User: The target is a DUF2007 domain-containing protein from Eubacteriales, possibly a single domain of it, and the binder is an antibody Fv. Where do they meet?

Target: MDKLVTLRTFFDATEAHIIKSLLESEGIKAHLLDEHSATYVYSPITIGGIRLVVHQSDIEAAKEILSSMD

Starting design: VH: QVQLVQSGAEMKKPGSSVKVSCKASGGNSKPLAIDWVRQAPGQGLEWMGGIGMVLGRTKYAEKFQGRLTITADRATNTAYMELSSLRFEDTAIYYCARNRVTPRSYIPFAYWGQGTLVTVSS VL: DIVMTQSPLSLPVTPGEPASISCRSNQSVTSSYGVSYLNWYLQRPGQSPQVLIYFGSYRAPGVPDRFSGSGSGTDFTLKISRVEAEDVGVYYCMQHFQLPFTFGPGTKVDIK

The predicted pose of the binder on its target:
């Protein structure tokens, strides 16, 4: 089963949309969820943030893309 | 200083194929996605598809699915598009474009190649 | 597909005067967080397109401050506060909210 997992959290919506767009430009499907929408999934992240989630099968590829941004 | 340099104009017959190259150089050397956009004579811009240069994954507009193949050579920082089963209505200038990404901005199609005219005629 | 429209399609202008171009989409291109996936491009005669505005209202690097973008949802506007001769060309809006990315039909700006 290919679960959605949190890649990163943000407080700034513009920054979140930048990273989402970068991942999608590389072919990774990404979604933005607020912390309240994660009530049925365990999350240690504080309420009020924006979660960027990807499918578990894409998590390592997504990390590779983020590390290439430097 | 980012430059996208495309291969030269092509004259093609209906039913044939064309392959256009797009080499990125200068500026940000990190691999970034390259997209293809075409413009028929006297008409607007039409997105065709793209390829992520890190993972090599492709995206295609549905109307080109089956006829368009986008590939990349990461060693030379070059993307290619190949359009098969050419028709008269495929006559257009074909552009490649690249995004600009910084921590504070994501700008689709911030850099454009010079364009490649493909003319399809009998 | 998200259909983009523009008005006017042809816009004769006098240098020094303001100009305004409208872009509309048949469904929202603004996220639930208020970020608009709407860009503006200028294609000068004989040249490749160049980006002017991204995310609805941000000027791309090197773009003069006489260009401004505004709007949200399905309605967007590009304004030129004082038109200069170098602003002649075709202006396109584009949504990148969902695939396929789609452009408006263009607004041709010419000197009267």
């Amino acid at each position: 089963m290919d679960k959605l997992v949190t890649l990163r959290t943000f407080f700034d919506a513009t920054e979140a949309h930048i990273i989402k767009s970068l991942l999608e430009s590389e072919g990774i499907k990404a979604h933005l969820l607020d912390e309240h929408s994660a009530t049925y999934v365990y999350s240690p992240i504080t309420i009020g943030g924006i979660r960027l989630v990807v499918h578990q099968s894409d998590i390592e590829a997504a990390k590779e893309i983020l590390s290439s941004m430097d | 200083q980012v430059q996208l340099v495309q291969s030269g104009a092509e004259m093609k017959k209906p039913g044939s194929s064309v392959k256009v190259s797009c080499k990125a150089s200068g500026g940000n050397s990190k691999p970034l996605a390259i997209d293809w956009v075409r413009q028929a004579p006297g008409q607007g811009l039409e997105w065709m598809g793209g390829i992520g240069m890190v993972l090599g994954r492709t995206k295609y507009a549905e109307k080109f699915q089956g006829r368009l193949t986008i590939t990349a050579d990461r060693a030379t920082n070059t993307a290619y598009m190949e359009l098969s089963s050419l028709r008269f209505e495929d006559t257009a200038i074909y552009y490649c474009a690249r995004n600009r990404v910084t921590p504070r901005s994501y700008i689709p199609f911030a850099y454009w190649g010079q364009g490649t005219l493909v003319t399809v005629s009998s | 597909d998200i259909v983009m429209t523009q008005s006017p399609l042809s816009l004769p202008v006098t240098p020094g005067e303001p100009a305004s171009i409208s872009c509309r989409s048949n469904q929202s291109v603004t996220s639930s967080y208020g970020v608009s996936y709407l860009n503006w491009y200028l294609q000068r005669p004989g040249q490749s397109p160049q980006v002017l505005i991204y995310f609805g209202s941000y000027r791309a690097p090197g773009v003069p401050d006489r260009f401004s973008g505004s709007g949200s949802g399905t309605d967007f506007t590009l304004k030129i506060s004082r038109v200069e001769a170098e602003d002649v060309g075709v202006y396109y809006c584009m949504q990148h909210f969902q695939l396929p990315f789609t452009f408006g039909p263009g607004t041709k700006v010419d000197i009267k």

Advisor: The site is mostly helical, spanning target A13 to I28 and D58 to M69, with a strand patch at L32 to D34 and I50. Numbering is sequential along each chain, not an antibody scheme. All structures and outcomes here are computed predictions, and real binding may differ.

User: Is a design with heavy G to H at position 52 and K to Y at 59 a stronger or weaker binder than the start, our first reference?

Advisor: Far weaker, by prediction. Heavy G52 and K59 only graze the target around S25. The variant cannot be placed reliably, so contacts offer no explanation.

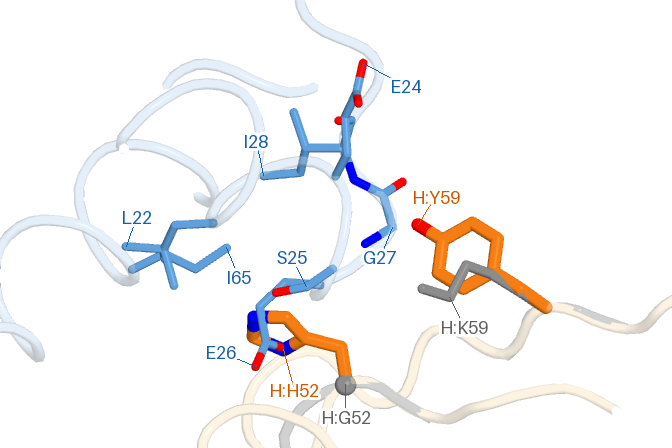
Heavy G52H and K59Y overlaid on the earlier pose near target S25 and E26, with old side chains gray, new ones orange and target residues blue. These views use one predicted model apiece and draw its polar contacts as dashes; the text counts only contacts that most of the models share.

User: If built, would a design with heavy L to P at position 55 and light V to I at 35 beat the reference?

Advisor: Probably not; it is predicted to fall short. Heavy L55 rests against target I28, A61 and I65, and its backbone hydrogen-bonds to target E26. Proline, lacking a backbone NH, merely lies against E26, a plausible cause despite new contacts elsewhere. Light I35 trades target A13 for T14.

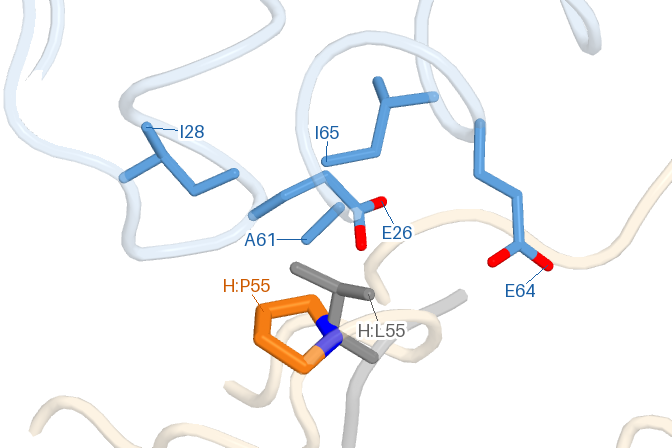
Heavy L55P with target E26, I28, A61 and I65.

User: What's the likely effect of heavy L to R at position 32 and light Y to L at 33?

Advisor: A predicted gain in binding, making this the reference. Heavy L32 hardly reaches the target, whereas the longer arginine hydrogen-bonds to the side chain and backbone of target S68. Light L33 gives up target A13 and a backbone bond to D34, but settles against target L32 and D34. Either edit could contribute.

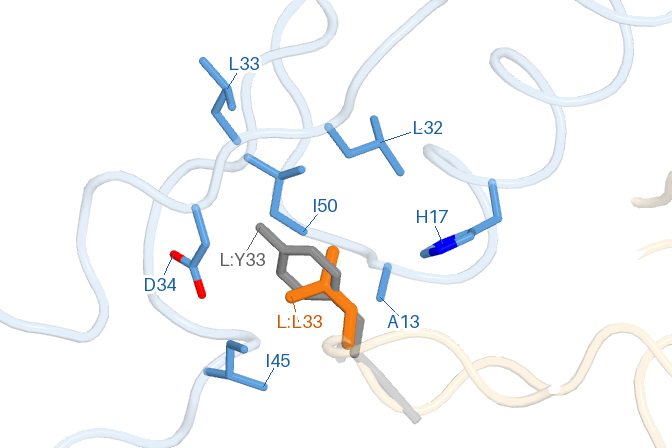
Light Y33L with target H17, L32, D34 and I50.

User: Would you keep or drop heavy G to N at position 52, R to Y at 57 and S to E at 105?

Advisor: Drop them; predicted binding suffers badly. No dependable pose emerges. In the reference, heavy R57 bonds to the target's G27 backbone and pairs with D58, while heavy S105 skims target I18. Losing that charge pair or crowding heavy position 52 could be responsible.

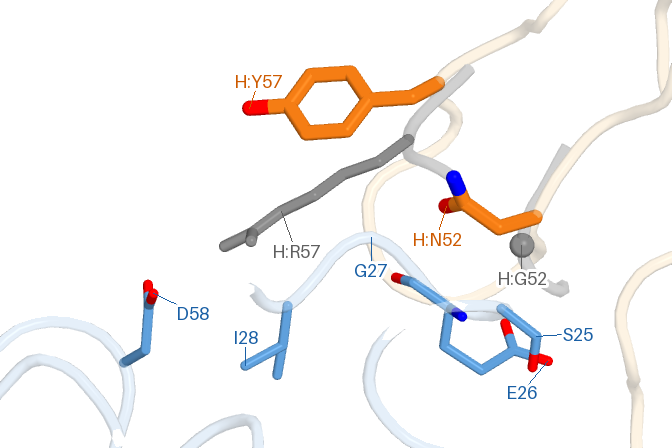
Heavy R57Y and G52N with target E26, G27 and D58.

User: Does light L to Y at position 33 with Y to Q at 37 make a stronger or weaker binder?

Advisor: Stronger in the prediction, so it becomes the reference. The restored light Y33 keeps leucine's packing and adds hydrogen bonds to the backbone of target L33 and D34. Light Q37 only brushes target H17, where the old ring rested. Improving with light Y33 back suggests that heavy R32 drives the previous gain.

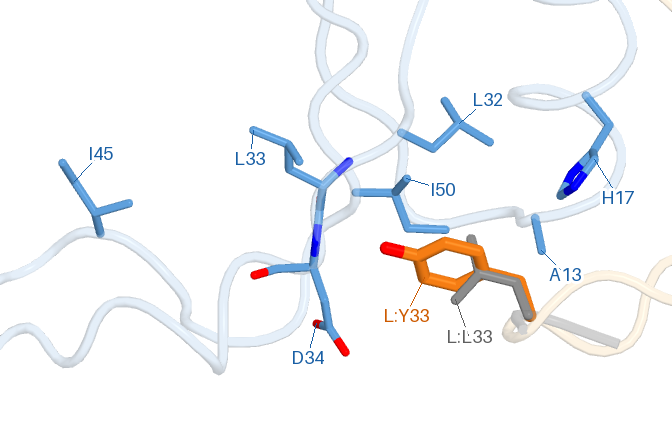
Light L33Y with target H17, L33, D34 and I50.

User: Would a design with heavy V to I at position 54, light S to R at 32 and light H to S at 96 beat the reference?

Advisor: Most likely, yes; modelled binding improves, and all three edits carry forward. Heavy I54 keeps valine's contacts with target E26, E64 and I65. Light R32 forms a salt bridge to target D34 where serine has no steady partner, and light S96 gives up a faint touch on target S21. No edit earns the credit alone.

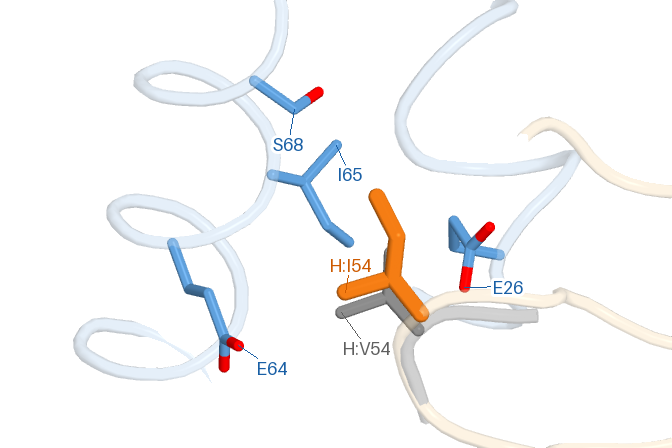
Heavy V54I with target E26, E64 and I65.

User: What's the likely effect of heavy R to Y at position 32, heavy K to T at 59 and light V to Y at 35?

Advisor: An expected loss in binding. Heavy Y32 loses arginine's hold on target S68 and L22, and heavy T59 sheds a marginal contact. Light Y35 adds a hydrogen bond to target T14, apparently too little compensation.

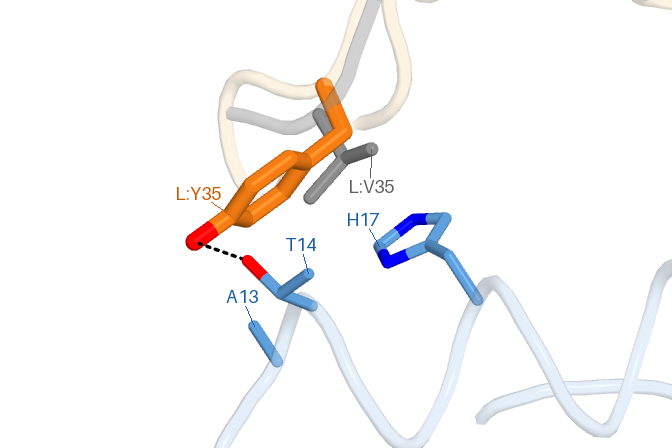
Light V35Y with target A13, T14 and H17.

User: Would you keep or drop heavy P to L at position 103 with light F to M at 55?

Advisor: Either way; predicted binding holds level, so the reference stays. Heavy L103 makes firmer contact with target M69, while light M55 retains target T14 but loses H17. Some light-chain hydrogen bonds also disappear, so gains and losses may cancel.

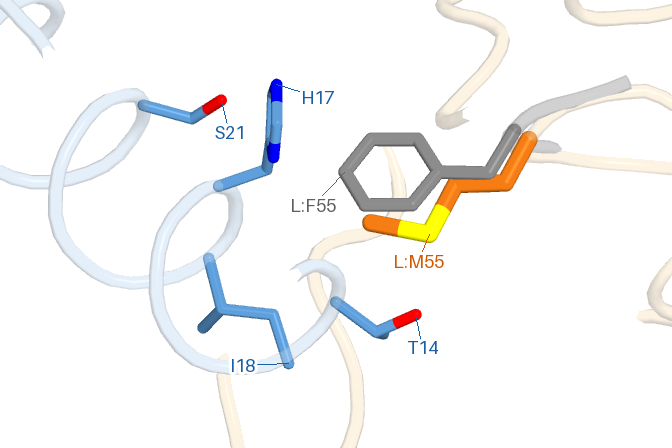
Light F55M with target T14 and H17.

User: Is a design with heavy M to F at position 53 and light R to S at 32 stronger or weaker?

Advisor: Neither; it is modelled about on par with the reference. Heavy position 53 binds target E26 through its backbone, which phenylalanine preserves. Light S32 loses the salt bridge to target D34, suggesting that this bridge is dispensable.

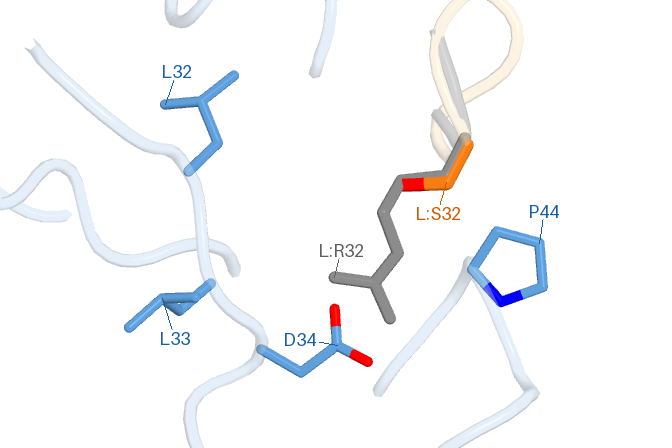
Light R32S with target L33 and D34.

User: If built, would heavy K to L at position 30 with I to R at 54 beat the reference?

Advisor: Probably not; they are predicted to be even. Heavy L30 lets go of target S68. Heavy R54 loses target I65 but pairs with E64, bonds to S68 and keeps the backbone bond to E26. Polar contacts may be replacing lost packing.

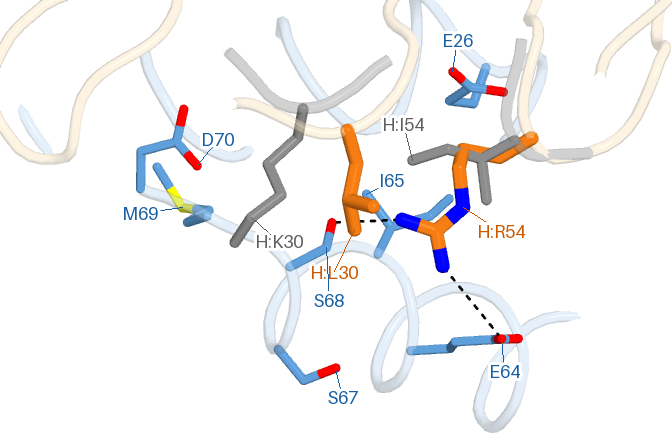
Heavy I54R and K30L with target E64, I65 and S68.

User: What's the likely effect of heavy G to Q at position 52 and Y to H at 106?

Advisor: A large predicted loss, with no trustworthy pose. In the reference, heavy Y106 covers target I18, S21 and L22. Shrinking that ring or adding a side chain beside target S25 and E26 could each hurt.

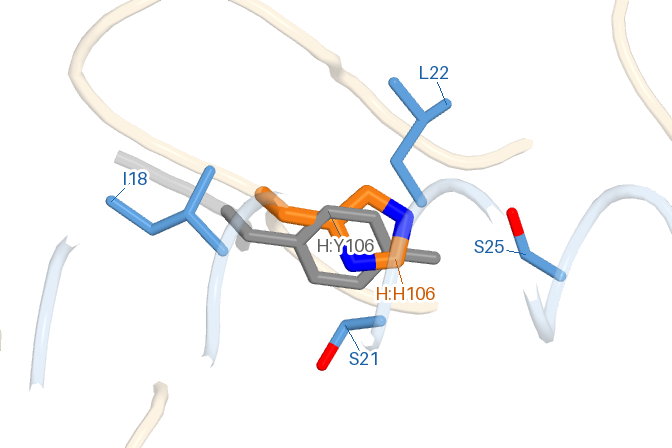
Heavy Y106H with target I18, S21 and L22.

User: Would you keep or drop heavy R to H at position 32 with Y to N at 106?

Advisor: Drop it; computed binding suffers. Heavy H32 loses the bonds to target S68. Heavy N106 still meets target I18 and bonds to its backbone, but both edits give up target L22, probably leaving that hydrophobic side chain less covered.

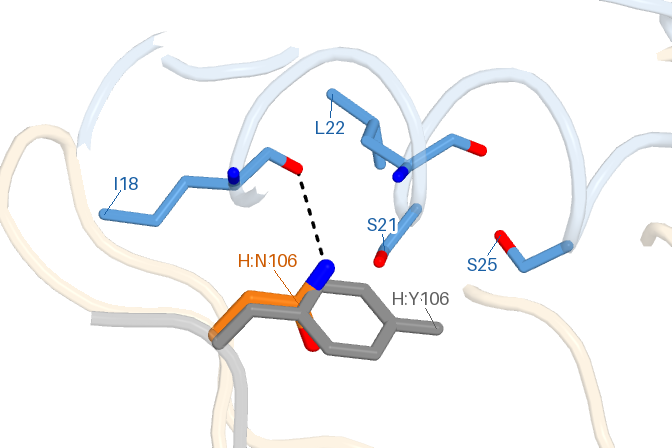
Heavy Y106N with target I18, S21 and L22.

User: Does heavy K to H at position 30 with Y to E at 106 make a stronger or weaker binder?

Advisor: Much weaker, as modelled. Heavy H30 stays against target S68. Heavy E106 bonds to target S21 but abandons L22, and a charge beside hydrophobic I18 is probably costly. Several polar light-chain contacts also vanish.

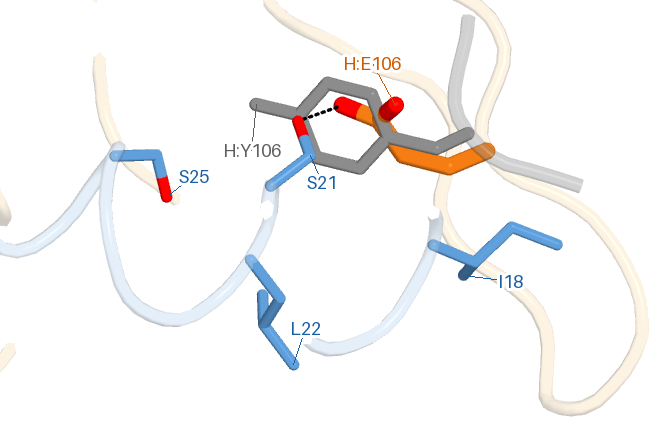
Heavy Y106E with target I18, S21 and L22.

User: Would a design with heavy N to T at position 99, S to Y at 105 and Y to Q at 106 beat the reference?

Advisor: Probably not; it is expected to fall far short. Heavy positions 99 and 105 make little contact before or after. Heavy Q106 retains only target I18, and heavy V101 loses target L22, again suggesting that this patch needs covering.

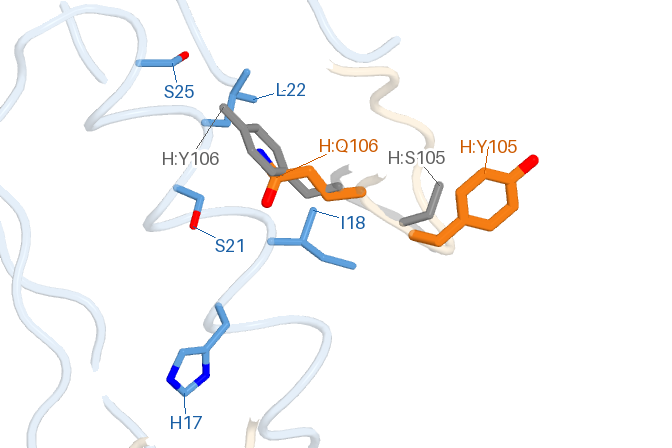
Heavy Y106Q and S105Y with target I18, S21 and L22.

User: What's the likely effect of heavy K to R at position 30, I to V at 54 and R to K at 104?

Advisor: No real change in predicted binding. Each edit conserves the chemistry: heavy R30 keeps target S68 and adds D70, heavy V54 retains isoleucine's partners, and heavy K104 still just grazes target I18.

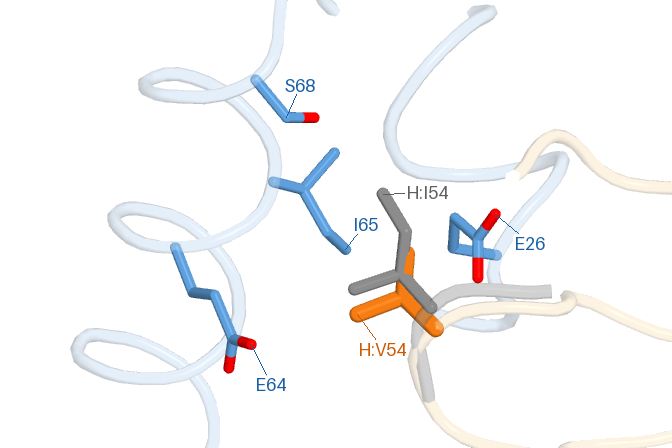
Heavy I54V with target E26, E64 and I65.

User: Would you keep or drop heavy G to H at position 52, L to F at 55 and V to W at 101?

Advisor: Drop them; modelled binding falls sharply. Heavy H52 bonds to target E26, but heavy positions 53 and 55 lose their backbone bonds to it, and heavy F55 leaves target I28, A61 and I65. Heavy W101 stays on target L22. Added bulk probably displaces the loop around E26.

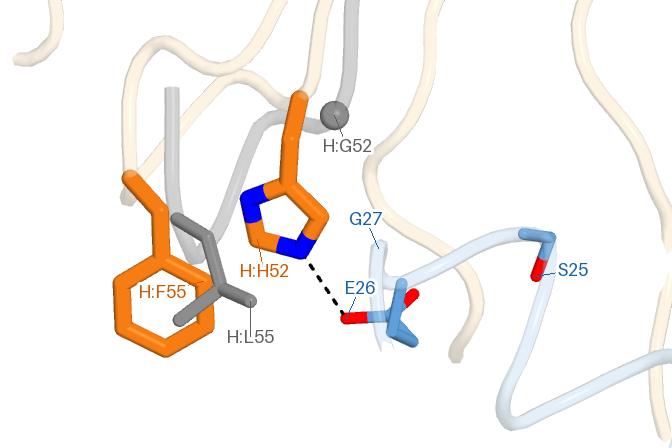
Heavy L55F and G52H near target S25, E26 and G27, with the old binder overlaid on the new pose.

User: Is a design with heavy M to F at position 53, heavy P to R at 103 and light Q to S at 37 stronger or weaker?

Advisor: Neither; predicted binding is about level. Heavy F53 keeps the backbone bond to target E26, and heavy R103 remains peripheral. Light S37 loses the bond glutamine makes to target S21 in the reference, apparently at little cost.

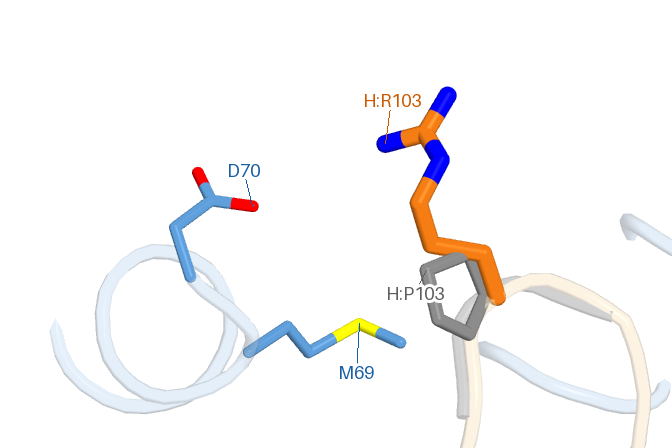
Heavy P103R with target M69 and D70.

User: Which design is best overall?

Advisor: The standing reference, predicted to bind far better than the start, with a confidently modelled interface. It carries heavy L to R at position 32 and V to I at 54, plus light S to R at 32, Y to Q at 37 and H to S at 96.

Final design: VH: QVQLVQSGAEMKKPGSSVKVSCKASGGNSKPRAIDWVRQAPGQGLEWMGGIGMILGRTKYAEKFQGRLTITADRATNTAYMELSSLRFEDTAIYYCARNRVTPRSYIPFAYWGQGTLVTVSS VL: DIVMTQSPLSLPVTPGEPASISCRSNQSVTSRYGVSQLNWYLQRPGQSPQVLIYFGSYRAPGVPDRFSGSGSGTDFTLKISRVEAEDVGVYYCMQSFQLPFTFGPGTKVDIK

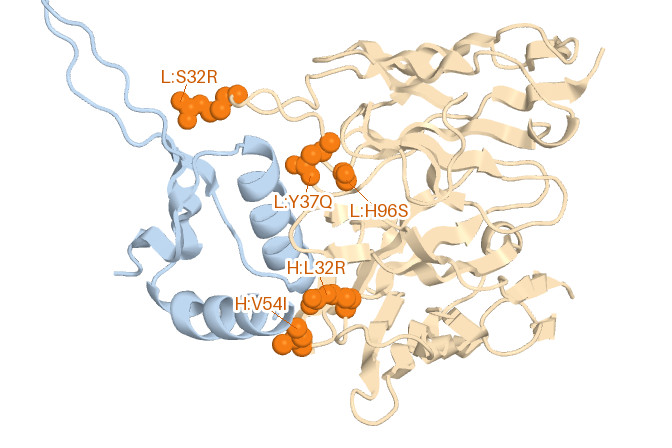
The final complex, with target pale blue, binder pale orange and side chains differing from the start as orange spheres.

User: What does this target want from a binder?

Advisor: The predictions favor a heavy-chain loop whose backbone at 53 to 55 grips target E26. It comes with glycine at heavy 52, leucine at heavy 55 against target I28, A61 and I65, and arginine at heavy 57 facing target D58. They also favor heavy Y106 over target I18 and L22, heavy R32 reaching target S68, and light Y33 combining ring packing on target H17 with hydrogen bonds to the strand.

Heavy positions 30, 53, 54 and 103 appear more tolerant, as do light 32 and 37. The predictions argue against enlarging heavy G52, putting proline or phenylalanine at heavy 55, swapping heavy R32 for a ring, or giving heavy 106 a smaller polar or acidic side chain. Each of those edits comes alongside others, so the individual blame remains an inference.